Engineer: This site on AdaA, the bifunctional transcriptional activator and DNA repair enzyme from Anaeromyxobacter, mixes greasy side chains with many arginines. How does a minibinder cover such a surface without burying charges unpaired?

The target is: MAYLGDIVRRRRAGRFEVSEALFAGGEALPAHRHERAYVSCLLSGTYRERTAAGERECALGTVIWHPPGEAHEDRFSPSGGHLLNLELPPGLLEEAGVRPAPGAAARMARGGVPYAAALGLFRALSGAGPAAEDAALQLAALAPAAEEAGRPGWLRRAVELLHDRSDEPIGLADVARAAGVHPVHVARTFRRVLGCTVGEFLAGVRLRRAFDLLAEPGRTVTEAAAACGFADHPHLARRFREATGLTPSQYRAARMGRARPPARPG

The starting binder is: MSEERREYLLFMQHMLHILITVKSNYLGGVVEEFARVAEEAQRGPSEEKLRRLRELARAIEDTTDFLRRFMIEYVRVSEELRRGAQ

Folding the sequences together gives this model.
């Protein structure tokens, strides 16, 4: 049994168990092991971790992969620690055709993509619905792996689905279901082959459609938001400004001054 | 490169082209407005005109920042597409 400190929050995200834990300053966890693989992200504080491979210091933004059965012990600094833990269901990676790297716990990152994914999960824990499961899948998909088998004939279908259903509230799990592929494999392939997540791909498709719709005469921003799968006008405006530096109205004015086809009165 | 990667890069390239074109048009408008207000300020200075000039200067700076990033990324995407066409 793993010692989890003072659990602040525990939640299921699909098949994943996610927890937040606080550790007292100076707290020492004796040697222990976990039956299930998990990913830990240090949100504040510092600690030292000892494994068979040696000792490491874990500081803010450290993300660590812990394979199943790995023994380790921990010692928290006087400031203590705040950890986010993602526990994987048994055999998840193997089901996805991914062979986890053998051996000891491994630092996945100090910052970077794994830390951003962990923060995404942390933020998603406050919401309802599938966002937390999608975020958990994204983080789990970053686990160290030996060799990935599989050649995705399915990827073309997934991309076509995202284009065809961009106005719907679909996510990683929906794409995986439609393609007949495990969601962890989908997540890994999108990152490896396309260089983006499913969510990022969909956001780009929606934005592209918004470009076209906002160039149409007579189309309101509210109508474009609905057609592109945004919740409302403010949602489209926020995403649009983040991506382009323009409001939808500014974009329309700049685009229509050059590309608007002539209108013929009835 | 895979066909899916190539198609995604073409999609990105098209998106960046649209953004560069639109931001260039927007920049042109802001620069013209700056010139107009500056000319008016020379004839009759006021704090309101100076405030407007500062706002337009910030808009120019922000817009050129976006354009620089979009153009750099456009080149990177185009280079990868060219290498994959061998």
């Amino acid at each position: 049994m793993a010692y989890l400190g003072d659990i602040v929050r525990r939640r299921r995200a699909g098949r994943f168990e996610v927890s937040e834990a606080l550790f007292a300053g100076g707290e020492a966890l004796p040697a222990h092991r976990h039956e299930r693989a998990y990913v830990s992200c240090l949100l504040s504080g510092t600690y030292r971790e000892r494994t068979a491979a040696g000792e490491r210091e874990c500081a803010l933004g450290t993300v660590i992969w812990h394979p199943p059965g790995e023994a380790h012990e921990d010692r928290f600094s006087p400031s203590g620690g705040h950890l986010l833990n993602l526990e994987l269901p048994p055999g998840l990676l193997e089901e996805a055709g991914v062979r986890p790297a053998p051996g000891a716990a491994a630092r996945m990152a100090r910052g970077g993509v794994p830390y951003a994914a962990a923060l995404g999960l942390f933020r998603a824990l406050s919401g309802a619905g599938p966002a937390a499961e999608d975020a958990a899948l994204q983080l789990a998909a970053l686990a160290p792996a030996a060799e990935e088998a599989g050649r995705p004939g399915w990827l073309r279908r997934a991309v076509e689905l995202l284009h065809d259903r961009s106005d719907e509230p679909i996510g990683l799990a929906d794409v995986a279901r439609a393609a007949g592929v495990h969601p962890v494999h989908v997540a890994r392939t999108f990152r490896r082959v396309l260089g983006c997540t499913v969510g990022e791909f969909l956001a780009g498709v929606r934005l592209r459609r918004a470009f076209d719709l906002l160039a149409e005469p007579g189309r309101t921003v509210t109508e474009a938001a609905a057609a592109c799968g945004f919740a409302d006008h403010p949602h489209l405006a926020r995403r649009f400004r983040e991506a382009t530096g323009l409001t939808p109205s500014q974009y329309r004015a700049a685009r229509m001054g050059r590309a608007r086809p002539p209108a013929r009165p009835g | 490169m895979s066909e899916e990667r190539r198609e995604y890069l073409l999609f990105m390239q098209h998106m960046l082209h649209i953004l560069i074109t639109v931001k260039s048009n927007y920049l042109g408008g802001v620069v013209e407005e700056f010139a107009r207000v500056a000319e008016e300020a020379q004839r009759g200075p006021s704090e309101e005109k100076l405030r407007r000039l500062r706002e337009l200067a910030r808009a120019i700076e922000d817009t050129t920042d976006f354009l620089r990033r979009f153009m750099i990324e456009y080149v990177r995407v185009s280079e990868e597409l060219r290498r994959g066409a061998q």

Analyst: It begins with its first helix lying along the site. Every structure and binding effect here is a prediction, presumably a sensible one, and none is a measurement. Residues numbered up to 86 are the binder's, and those from 150 onward are the target's. Each step is compared with the incumbent, the best design so far.

Engineer: What happens with Val22 to Trp and Phe70 to Leu?

Analyst: The modelled interaction gets much weaker. Val22 rests against the target's Tyr251 and Arg255, while Phe70 only grazes Ala243 and Thr244. The variant has no reliable placement, so it is only an inference that tryptophan is too bulky for valine's spot.

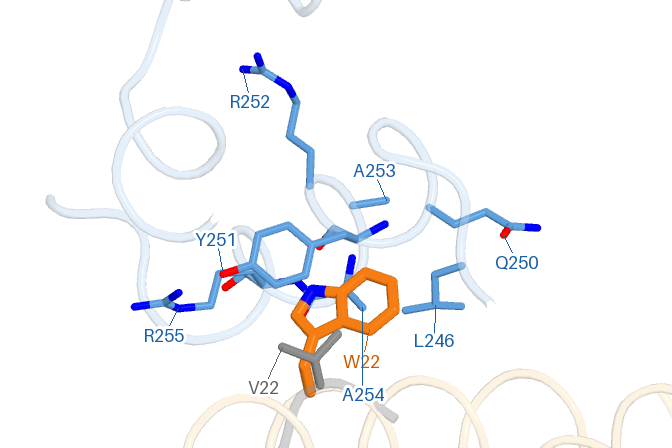
Val22 to Trp is overlaid on the earlier pose, with the old side chain gray, the new one orange, and target residues, including Tyr251 and Arg255, blue. Throughout, dashed lines are the polar contacts of just the one model drawn; the text counts only contacts that most of the models share.

Engineer: And Ser2 to Trp, Arg5 to Glu and Phe11 to Glu?

Analyst: The predicted interaction weakens. Glu11 forms a salt bridge with Arg208 but gives up phenylalanine's packing against His163, Gly204 and Val205. Glu5 loses arginine's hydrogen bond to the Leu194 backbone. Trp2 gains contacts around Arg151, apparently too little to compensate.

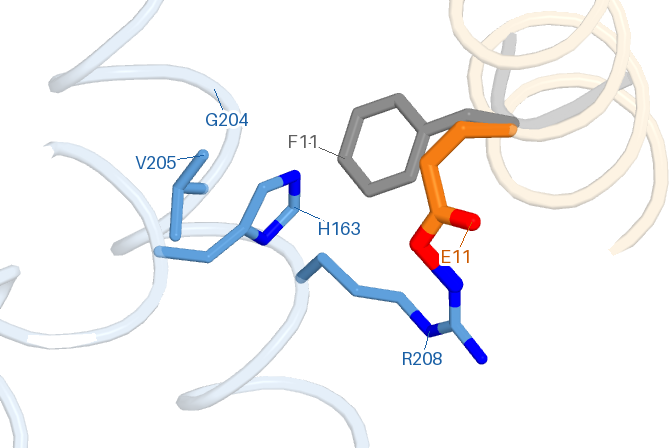
Phe11 to Glu is shown with the target's His163, Val205 and Arg208.

Engineer: What about Phe11 to Tyr with Asn25 to Met?

Analyst: That gives a much weaker modelled interaction, with no dependable binding geometry. Tyrosine may push a hydroxyl into the patch around Val205, and methionine cannot reproduce an amide's hydrogen bonding at the Ala254 backbone. Either could be responsible.

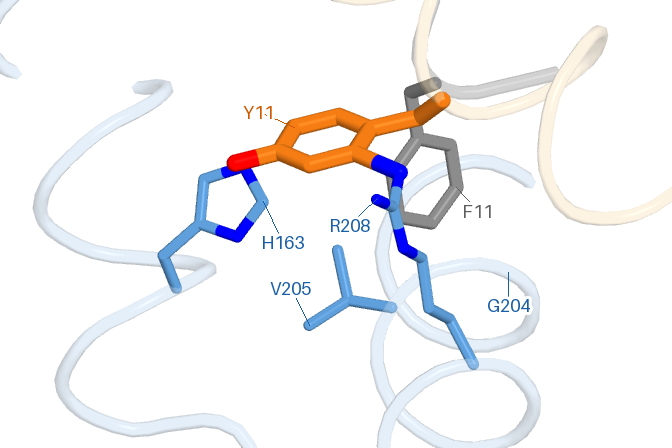
Phe11 to Tyr appears beside the target's Gly204, Val205 and Arg208.

Engineer: How do Arg5 to Val, Tyr8 to Val and Val22 to Phe fare?

Analyst: The computed interaction is far weaker, and the binder's position becomes uncertain. Short valines probably cannot replace Arg5 against Val193 and Leu194, or Tyr8 against Leu194, Cys196 and Phe201. An aromatic ring at 22 may again crowd Tyr251.

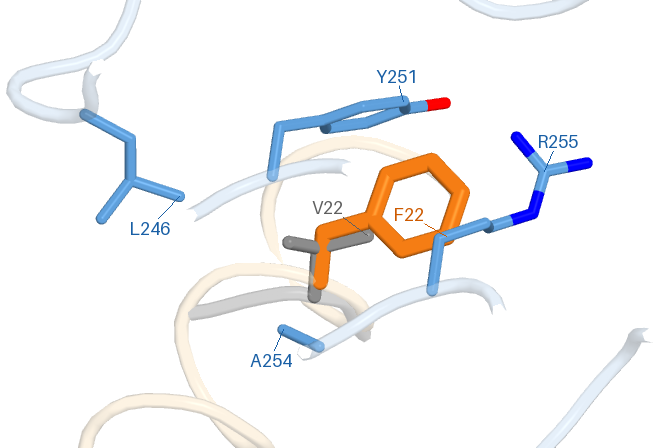
Val22 to Phe is overlaid on the earlier pose, near the target's Tyr251 and Arg255.

Engineer: Next come Phe11 to Asp, Ile18 to Leu and Phe66 to Leu.

Analyst: They weaken the modelled interaction greatly. Asp11 pairs with Arg208 but loses the ring's packing. Leu18 keeps Phe211 and exchanges Tyr251 for Arg255, while Leu66 scarcely reaches Thr244 and Gly245, where Phe66 rests. A salt bridge seems poor payment for that much nonpolar contact.

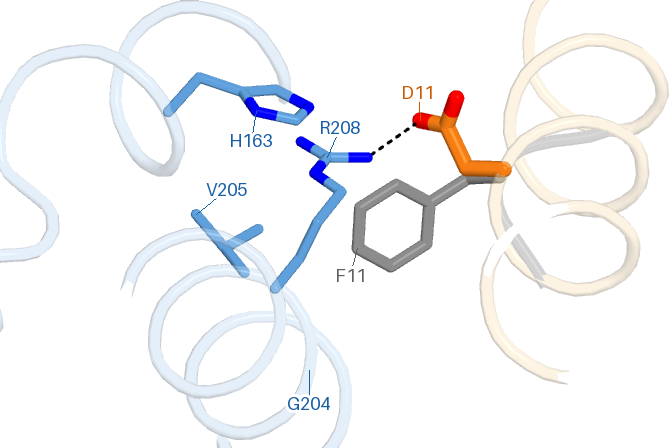
Phe11 to Asp is drawn with the target's His163, Val205 and Arg208.

Engineer: What do Ser2 to Phe, Phe11 to Lys and Asn25 to His do?

Analyst: The interaction is predicted to get weaker. Lys11 retains only Arg208, a like charge, and His25 loses the hydrogen bond to Ala254. Phe2 gains packing and Glu4 a salt bridge to Arg151, without making up the difference. Position 11 appears to dislike either charge, though it never changes alone.

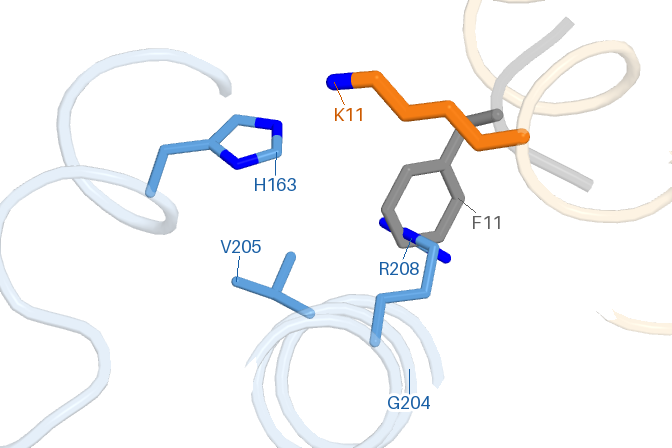
Phe11 to Lys is pictured near the target's Val205 and Arg208.

Engineer: And Tyr8 to Val with Met15 to Gln?

Analyst: A much weaker modelled interaction follows, without a trustworthy arrangement of the chains. Met15 lies against Leu207, Arg208 and Phe211, where a polar amide is probably costly to bury. Removing the Tyr8 ring from Phe201 could matter as much.

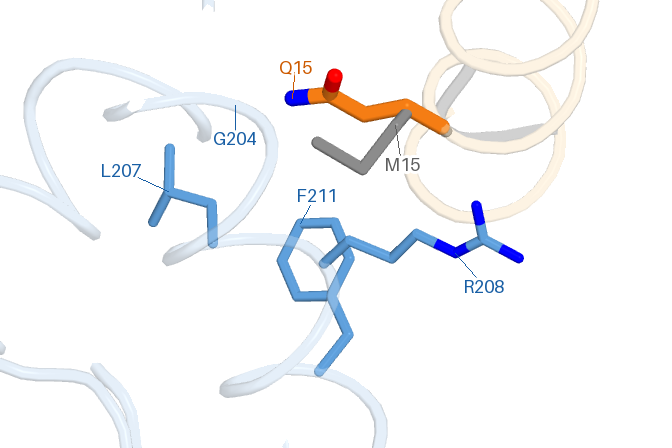
Met15 to Gln is shown among the target's Leu207, Arg208 and Phe211.

Engineer: What comes of His14 to Ser and Gly29 to Ala?

Analyst: The modelled interaction gets stronger, and this becomes the incumbent. Ser14 hydrogen-bonds to Arg208, which histidine only brushes. Ala29 meets Ala259 and Arg260, where glycine has no lasting contact, and alanine may also steady the helix. Elsewhere, Ile18 reaches Arg255, and Val30 and Arg52 engage Pro262. The two mutations' contributions cannot be separated.

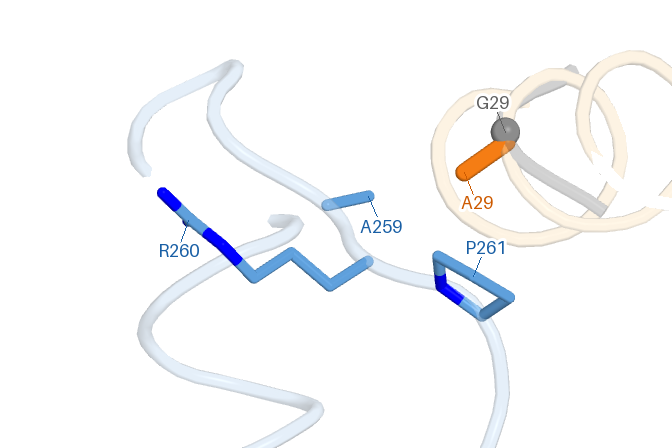
Gly29 to Ala appears with the target's Ala259, Arg260 and Pro261.

Engineer: From there, what about Glu4 to Tyr and Arg5 to Leu?

Analyst: The predicted interaction weakens sharply. Tyr4 still lies against Leu155 and Arg156, but the salt bridge to Arg156 disappears. Leu5 touches Leu194 while losing the backbone hydrogen bond and the Val193 contact. This end of the helix seems to need polar pairing as well as packing.

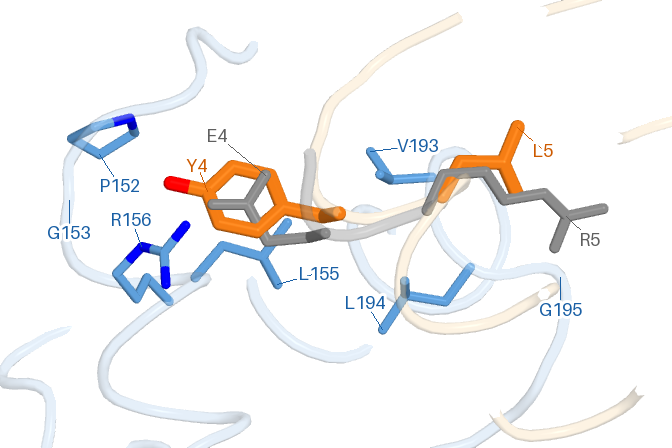
Glu4 to Tyr and Arg5 to Leu are drawn near the target's Arg156 and Leu194.

Engineer: And Ile18 to Glu, Tyr26 to Asn and Arg52 to Asp?

Analyst: The computed interaction is much weaker, and no convincing complex emerges. Ile18 sits against Phe211, Tyr251 and two arginines, and a carboxylate probably suits those rings poorly despite the positive charges nearby. Tyr26's packing on Leu246 and Arg52's hydrogen bond to the Pro262 backbone are also at risk.

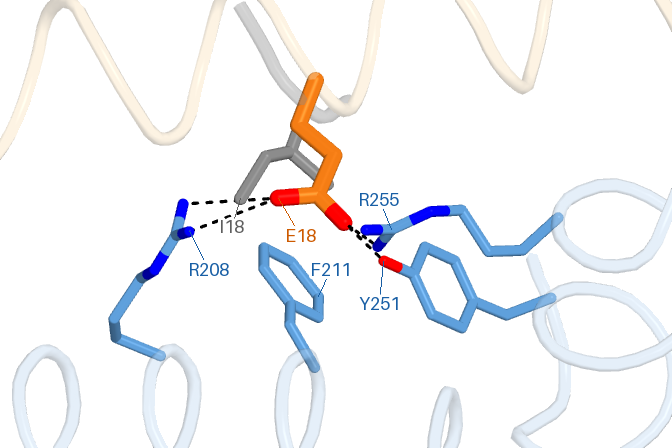
Ile18 to Glu is shown amid the target's Arg208, Phe211, Tyr251 and Arg255.

Engineer: How about Tyr26 to Trp, Ala29 to Trp and Arg52 to Leu?

Analyst: The modelled interaction stays about the same, so the incumbent stands. Trp26 keeps Leu246 and Gln250, and Trp29 spreads along the target loop from Arg260 to Ala263, but Leu52 loses the bond to Pro262. Gains and losses may cancel, and this region apparently has room for large rings.

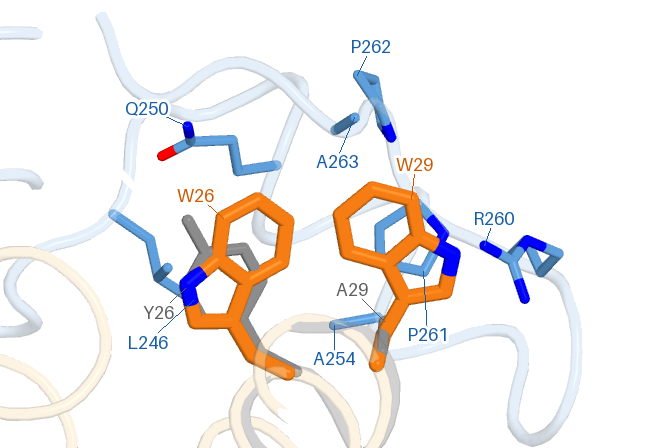
Tyr26 to Trp and Ala29 to Trp appear with the target's Leu246, Arg260 and Pro262.

Engineer: What follows from Ile18 to Trp, Asn25 to Leu and Glu55 to Asn?

Analyst: A far weaker predicted interaction, with the binder's placement unresolved. Glu55 has no stable target contact, so suspicion falls on the others. Tryptophan may overfill the space by Phe211 and Tyr251, and leucine's side chain cannot hydrogen-bond to Ala254.

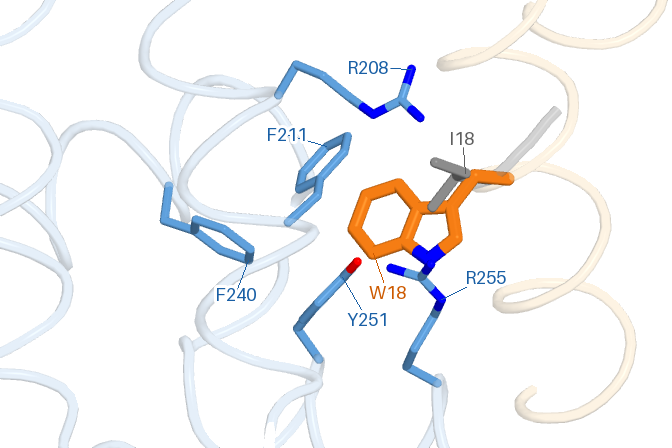
Ile18 to Trp is overlaid on the earlier pose, beside the target's Phe211 and Tyr251.

Engineer: And Ser2 to Tyr, Phe11 to Met and Arg52 to Tyr?

Analyst: Together they strengthen the modelled interaction, and all are carried forward. Tyr2 covers Gly150, Arg151 and Val193, where serine hardly makes contact. Met11 loses His163 but keeps Gly204, Val205 and Arg208. Tyr52 preserves the Pro262 hydrogen bond, packs from Ala263 to Pro265, and removes a positive charge beside Arg264, plausibly easing repulsion. Glu4 also gains a salt bridge to Arg151.

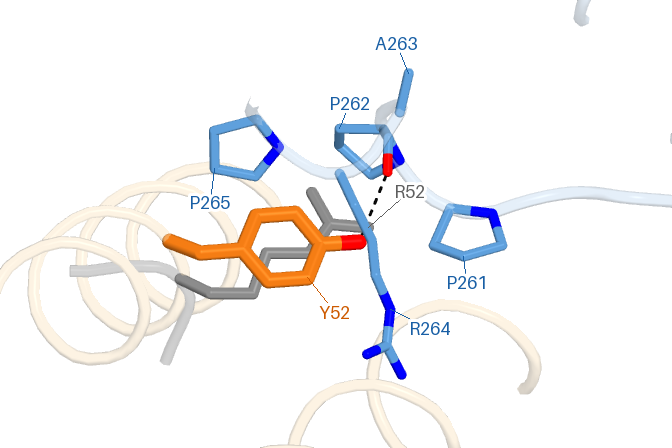
Arg52 to Tyr is pictured along the target's Pro262, Arg264 and Pro265.

Engineer: What about Glu3 to Pro, Lys23 to Asn and Ala59 to Thr?

Analyst: The computed interaction grows stronger, making this the incumbent. Contacts at the mutated positions don't explain it. Asn23 keeps lysine's Leu246 contact and hydrogen bond to the Thr244 backbone, but drops the one to Gly245, while positions 3 and 59 remain marginal. The benefit may be indirect, since Val22 now meets Leu246 and Tyr26 hydrogen-bonds to Gln250.

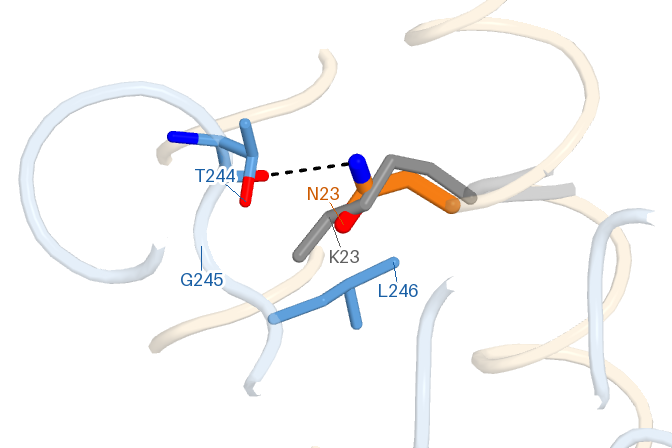
Lys23 to Asn is shown with the target's Thr244, Gly245 and Leu246.

Engineer: How do Tyr8 to Trp, Asn23 to Thr and Asn25 to Tyr compare?

Analyst: The predicted interaction is essentially unchanged, and none is kept. Trp8 adds Gly204 to Cys196 and Phe201. Tyr25 hydrogen-bonds to the backbone of Gly257 instead of Ala254, and Thr23 loses the Thr244 bond. Added packing may offset that loss.

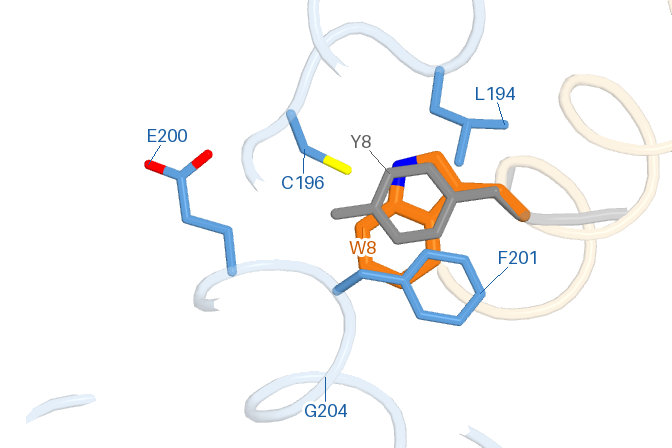
Tyr8 to Trp appears beside the target's Cys196, Phe201 and Gly204.

Engineer: And Met11 to Phe, Ser46 to Thr and Glu55 to Gln?

Analyst: The modelled interaction holds level, leaving the incumbent in place. Phe11 touches the same residues as methionine, and the other positions have little or no target contact. This suggests that the earlier gain involving Met11 owes more to Tyr2, Tyr52 or both.

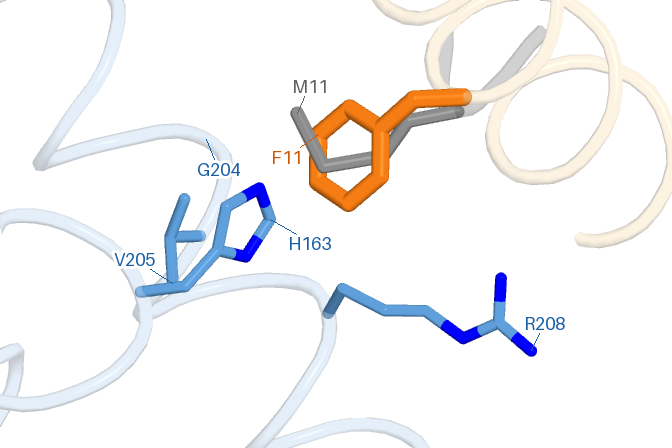
Met11 to Phe is drawn with the target's Gly204, Val205 and Arg208.

Engineer: What happens with Asn23 to Ser, Leu56 to Met and Phe66 to Asn?

Analyst: Little changes in the computed interaction, and the incumbent remains. Ser23 loses the Thr244 hydrogen bond, Met56 leaves Pro262, and Asn66 only skims Thr244 and Gly245. Those contacts may be dispensable, or offset as Ser14 regains Arg208 and Val30 regains Pro262.

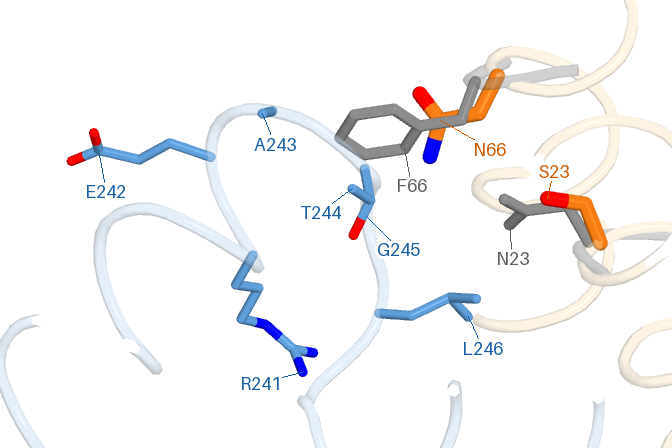
Phe66 to Asn and Asn23 to Ser are shown near the target's Thr244, Gly245 and Leu246.

Engineer: Which design comes out best overall?

Analyst: The one carrying Tyr2, Pro3, Met11, Ser14, Asn23, Ala29, Tyr52 and Thr59, whose modelled interaction is much stronger than the starting binder's.

Its sequence is: MYPERREYLLMMQSMLHILITVNSNYLGAVVEEFARVAEEAQRGPSEEKLRYLRELARTIEDTTDFLRRFMIEYVRVSEELRRGAQ

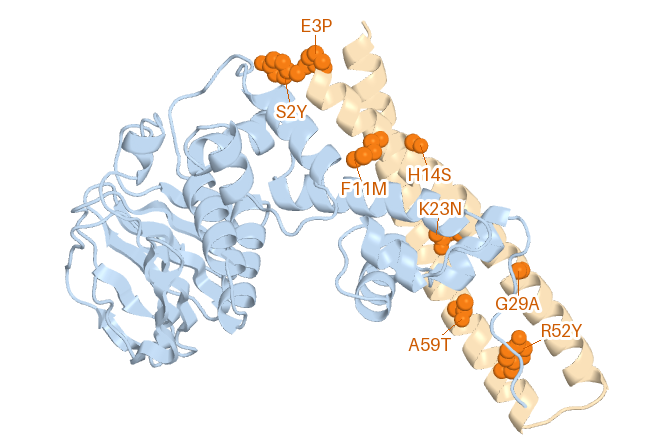
The final complex shows the target in pale blue and the binder in pale orange, with side chains that differ from the start as orange spheres.

Engineer: So what does this target want from a binder?

Analyst: The predictions favor a largely nonpolar stripe along the first helix: an aromatic at 8 against Phe201, Met or Phe at 11 against Val205, Met15, Ile18 and Leu19 around Phe211, and a compact Val22 against Tyr251. Around it, they favor Glu4 paired with target arginines, and backbone hydrogen bonds from Arg5 and position 25. At the edges, the best design adds Tyr2 by Arg151, with Ala29 and an uncharged Tyr52 against the target's terminal loop. Positions 23 and 66 look more forgiving.

Because the mutations come in groups, rules for single positions remain inferences. Still, the predictions argue against charge or tyrosine at 11, polar groups at 15 or 18, large rings at 18 or 22, a small side chain at 8, and giving up the polar pairing at 4 and 5. Even among so many arginines, they favor keeping the central packing over trading it for a salt bridge.